# Recognizing the loops of a pentapeptide repeat protein

A helical binder facing a set of loops has a mixed chemical problem. Exposed aromatic rings offer surface to bury, but among them lie charged side chains and backbone groups that are costly to strip of water without supplying a new partner. The target here is a pentapeptide repeat-containing protein from Caulobacteraceae, possibly a single domain of it, and the binder is an 82-residue miniprotein. All structures and binding changes described are computational predictions, not observations.

Target sequence: MSGNAAPSAARRRIDQQELDAICARHDRLWQAKPGGARAVFAWLDLSGLSLVGRNLADADFAAANLIGADLSGAKLDNATFFGADMQDVLLVEAKQRNDT

Starting binder: SLLERVIRQLERELKGDRYTRDEIKVALSKLASDEEVAERLIRDFDRFFERHGIETISREQFIDLLAGALRSDPAALRRFLQ

At the outset, the binder's third and fourth helices lie against the target's Trp43, Ala62, Ala63 and Phe82, with polar contacts around them. Each variant is made from the best design so far and compared with it. All changes are in the binder.

## Around the target's Trp43 and Phe82

D64T replaces an aspartate in helix 4 that forms a salt bridge with the target's Arg11 and a hydrogen bond with its Trp43. If the binder is changed this way, it is predicted to bind about as strongly. Threonine loses both polar bonds but rests against Trp43, which may compensate. Asp64 stays.

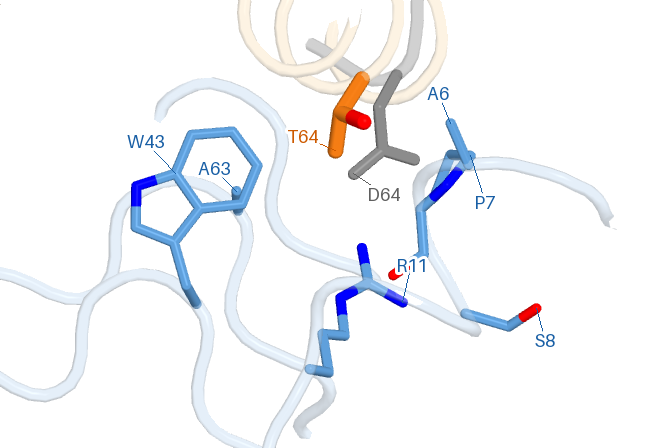
D64T near the target's Arg11 and Trp43, with the old side chain gray, the new one orange and target residues blue. In every panel, a dashed line is a polar contact in that particular model; only those that persist from model to model count as bonds in the text.

D44V and H52Y alter helix 3, where Asp44 touches the target's Phe82 and His52 hydrogen-bonds to its Asp60. This variant is predicted to bind far worse and is dropped. It cannot be placed reliably on the target. Tyrosine may be too long to reproduce the histidine's bond, but either change could be responsible.

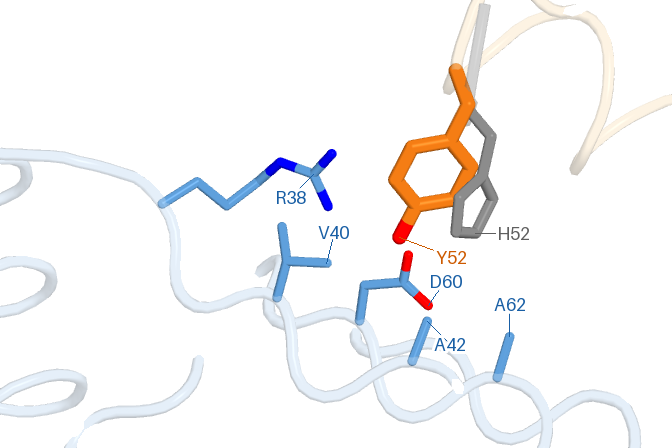
H52Y laid onto the earlier pose, near the target's Arg38, Ala42 and Asp60.

E4R reverses a charge in helix 1 that has no lasting target contact, while F45S removes a ring lying against the target's Phe82. What the pair produces is weaker predicted binding, so neither is kept. The docking becomes uncertain. Lost aromatic contact is the likelier cause, though the changes are not separated.

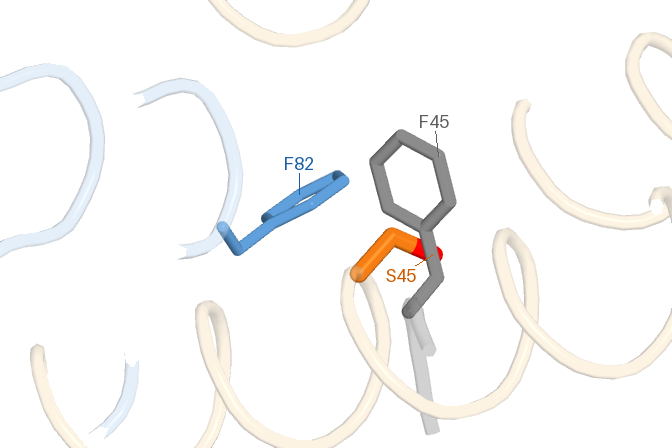
F45S beside the target's Phe82.

F48L changes a residue that reaches the target's Trp43, Ala62 and Phe82. With leucine there, the binder is expected to hold the target less firmly, and Phe48 stays. No dependable bound arrangement emerges. Leucine is also hydrophobic, so the ring's size and flatness probably matter.

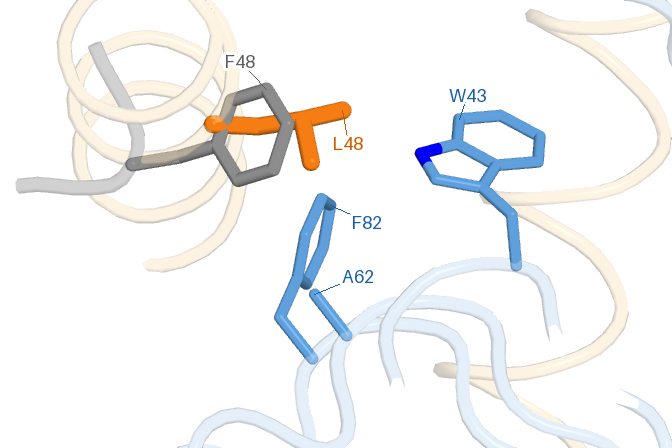
F48L among the target's Trp43, Ala62 and Phe82.

## The target's Gly83 loop and the surrounding surface

I7Y changes a helix 1 residue with no regular target contact, and G68N adds a side chain where glycine only grazes the target's Gly83 and Ala84. If the binder takes both, it is predicted to bind far more strongly, making this the best design so far. Tyr7 also lacks regular contact, whereas Asn68 hydrogen-bonds to the backbone of Gly83 and lies along Gly83, Ala84 and Asp85. The binder shifts: its Phe48 gains the target's Ala63, and its Leu65 trades Phe82 for Gly83. An amide pairing with exposed backbone plausibly explains the gain, although Tyr7 may contribute indirectly.

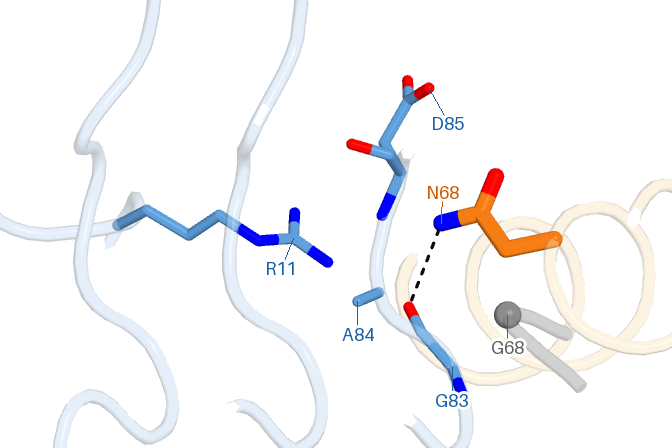
G68N beside the target's Gly83, Ala84 and Asp85.

L41Y and E60D change binder residues that make no persistent target contact in this pose. The variant is predicted to bind better, and both changes are carried forward. Tyr41 brushes the target's Phe82, and the binder's Asp60 brushes its Pro7. Such faint contacts do not readily explain the gain.

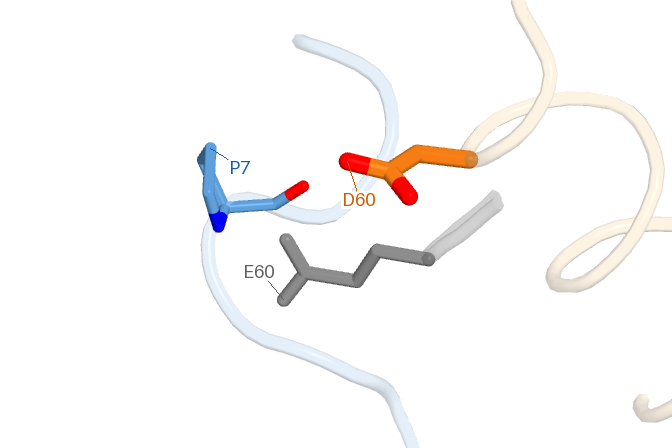
E60D near the target's Pro7.

D44L and F45Q exchange polar and nonpolar character between neighbors that both touch the target's Phe82. The predicted result is much weaker binding, and the pair is discarded. Both new side chains still reach Phe82, suggesting that the kind of surface offered matters more than contact alone.

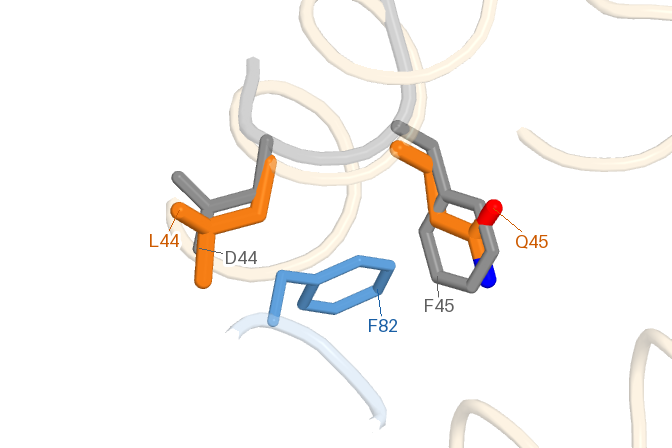
D44L and F45Q beside the target's Phe82.

F45Y adds a hydroxyl to the ring meeting the target's Phe82, and Q61K replaces a glutamine resting on its Ala9 and Trp43. With these, the binder is expected to hold far less firmly, so both are left behind. Its placement is unresolved. A poorly accommodated hydroxyl or a new positive charge could each be the cause.

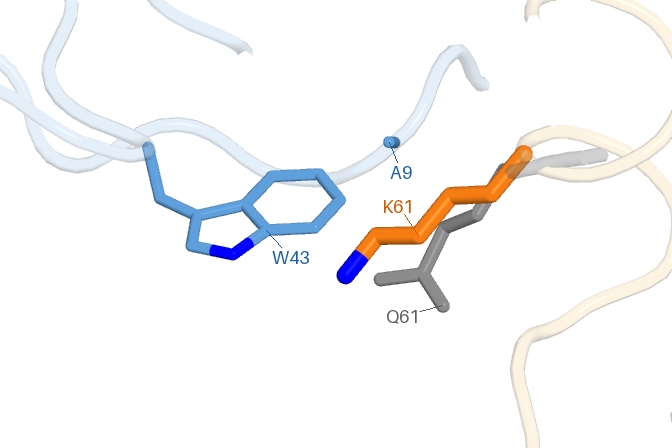
Q61K laid onto the earlier pose, near the target's Ala9 and Trp43.

N68Y replaces the asparagine bonded to the target's Gly83 backbone. If given this change, the binder is predicted to bind far less strongly, and Asn68 stays. Tyrosine touches Gly83 and Asp85 but loses the hydrogen bond and the Ala84 contact. The binder's Phe48 also leaves the target's Ala63, and new contacts by its Arg51 and Leu65 do not make up the difference. The loop appears to favor a compact hydrogen-bonding group over bulk.

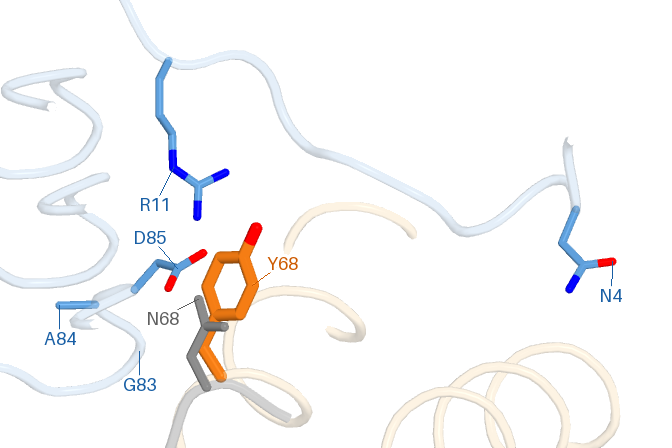
N68Y beside the target's Gly83, Ala84 and Asp85.

F45Q, now made alone, replaces the ring against the target's Phe82 with an amide. This variant is predicted to bind far worse and is set aside. No trustworthy docking is found. Glutamine probably substitutes poorly for a flat nonpolar face, and this change could by itself account for the loss seen with D44L and F45Q together.

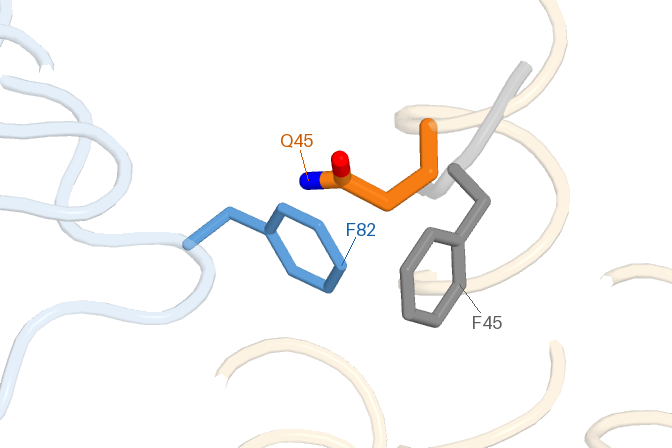
F45Q laid onto the earlier pose, beside the target's Phe82.

S72N lengthens a helix 4 residue that has no consistent target contact. What it produces is tighter predicted binding, and it joins the best design so far. Asn72 hydrogen-bonds to the backbone of the target's Ala84 and leans on Met86. One helical turn from Asn68, it seems to reach a stretch of the same loop that serine is too short to engage.

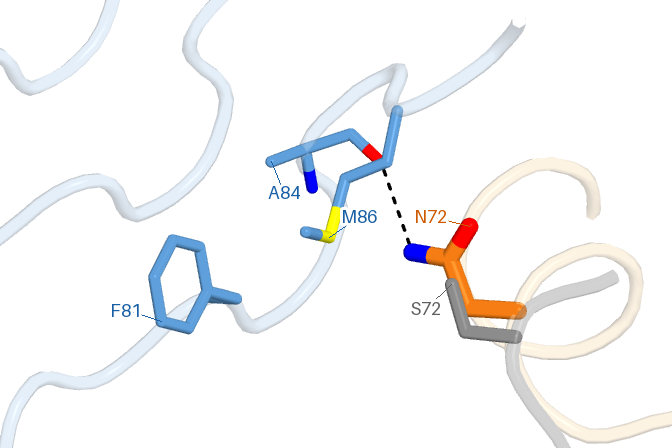
S72N near the target's Phe81, Ala84 and Met86.

## The aromatic center and its rim

R40K changes a residue with no sustained target contact, while F48Y modifies the ring among the target's Trp43, Ala62, Ala63 and Phe82. With both, the binder is expected to hold about as firmly, and neither is adopted. Lys40 makes no sustained contact either. Tyr48 hydrogen-bonds to Trp43 and keeps Ala62 and Phe82, but loses Ala63. Elsewhere, the binder's Arg51 gains the target's Thr80, Leu65 moves from Gly83 to Phe82, and Asn72 leaves Met86. These gains and losses may cancel.

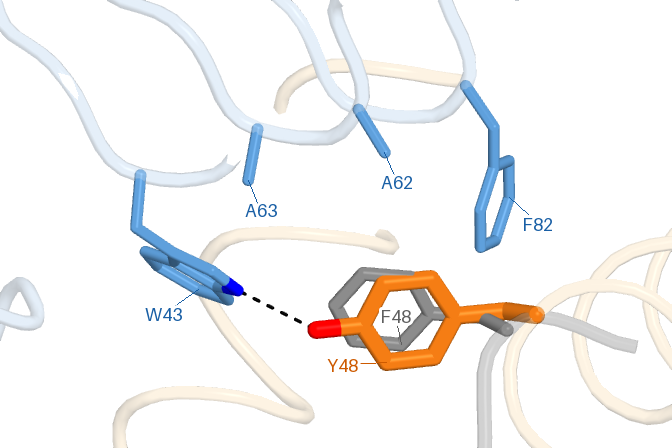
F48Y among the target's Trp43, Ala62, Ala63 and Phe82.

F45M replaces the ring touching the target's Phe82, and D60V replaces the binder aspartate that skims its Pro7. If so changed, the binder is predicted to bind less strongly, and the pair is dropped. Met45 still meets Phe82, and Val60 settles against Pro7 and Ala9. A flexible methionine may match Phe82 less well than a ring does, though a cost from valine cannot be excluded.

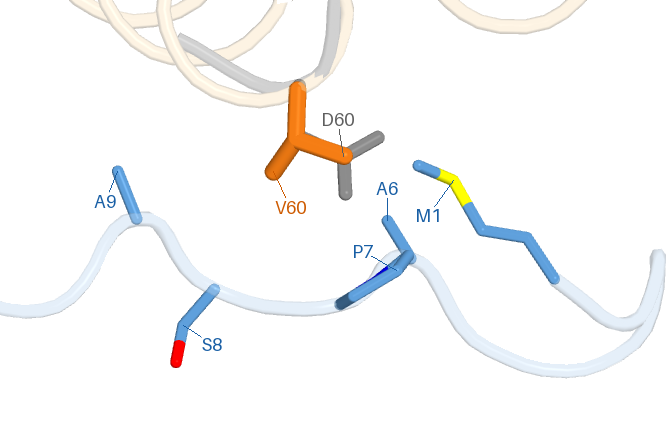
D60V near the target's Pro7, Ser8 and Ala9.

F45K and F48L remove both phenylalanines contacting the target's Phe82, the second of which also meets Trp43, Ala62 and Ala63. The variant is predicted to bind far worse and is not retained. Lys45 touches Phe82, but Leu48 keeps only Trp43 and Ala63. The binder shifts, bringing its Tyr41 onto Phe82 while its Gln61 and Leu65 lose Trp43. The two rings probably help seat both helices.

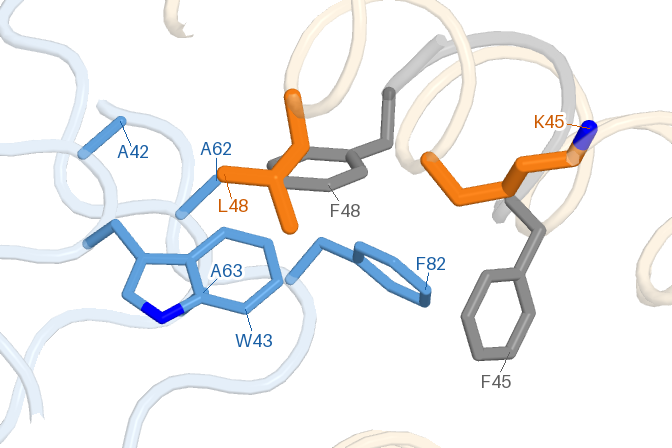
F45K and F48L near the target's Trp43, Ala62, Ala63 and Phe82.

F45V replaces the ring against the target's Phe82, and N72I replaces the amide that bonds to its Ala84 backbone and touches Met86. The computed result is much weaker binding, so neither change survives. The bound geometry is uncertain. Valine offers less surface and isoleucine has no side-chain hydrogen-bonding group, so both may contribute.

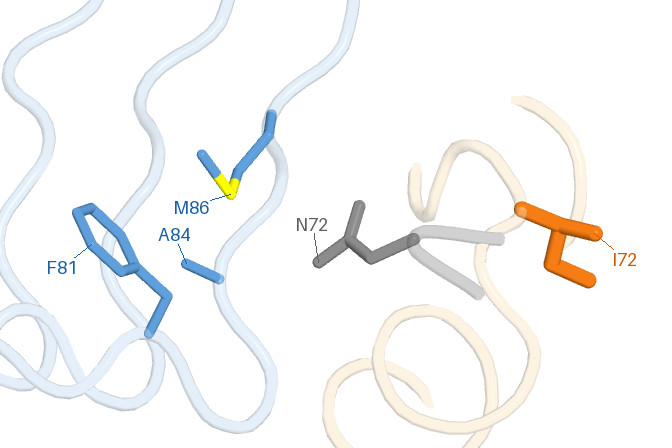
N72I laid onto the earlier pose, near the target's Phe81, Ala84 and Met86.

A69G removes a methyl group touching the target's Phe82, and R71K changes an arginine that pairs with its Asp85 and lies against Gln87. With these, the binder is expected to hold less firmly, and both are declined. Gly69 loses its contact, though the binder's Leu65 now reaches Phe82. Lys71 keeps the salt bridge but loses Gln87. Reduced packing or glycine's tendency to loosen a helix could explain the loss.

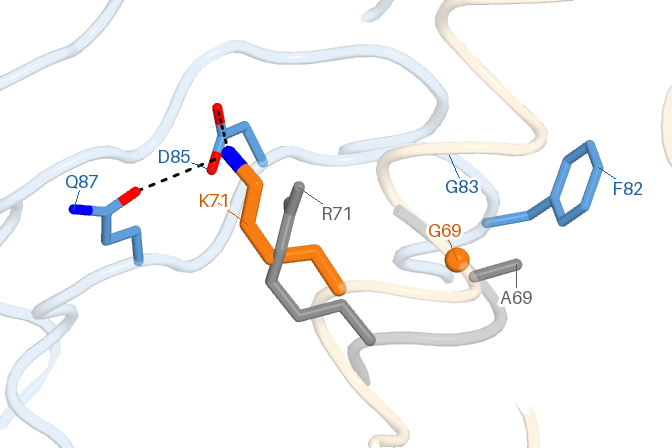
A69G and R71K near the target's Phe82, Asp85 and Gln87.

## The assembled interface

The best design overall carries I7Y, L41Y, E60D, G68N and S72N. It is predicted to bind far better than the starting binder, with a confidently modelled interface.

Final binder: SLLERVYRQLERELKGDRYTRDEIKVALSKLASDEEVAERYIRDFDRFFERHGIETISRDQFIDLLANALRNDPAALRRFLQ

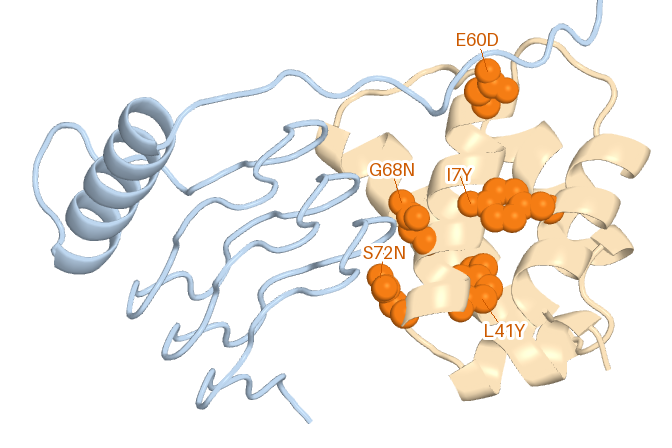
The final complex, with the target pale blue, the binder pale orange and side chains that differ from the start as orange spheres.

The predictions favor an aromatic center bordered by hydrogen bonds to backbone. The binder's Phe45 meets the target's Phe82, and every variant replacing it fares worse, although only glutamine is tested alone. Binder position 48 suits a ring spanning the target's Trp43 and Phe82: tyrosine appears tolerated, while leucine is disfavored. Asparagines at binder positions 68 and 72 suit the backbone of the target's Gly83 and Ala84.

Around these, the binder's Leu65 and Ala69 supply nonpolar contact, its His52 bonds to the target's Asp60, and its Arg71 pairs with Asp85, though none is tested singly. The salt bridge from the binder's Asp64 appears replaceable. The predictions argue chiefly against giving up either central ring and against trading the loop-facing amides for bulky or nonpolar side chains.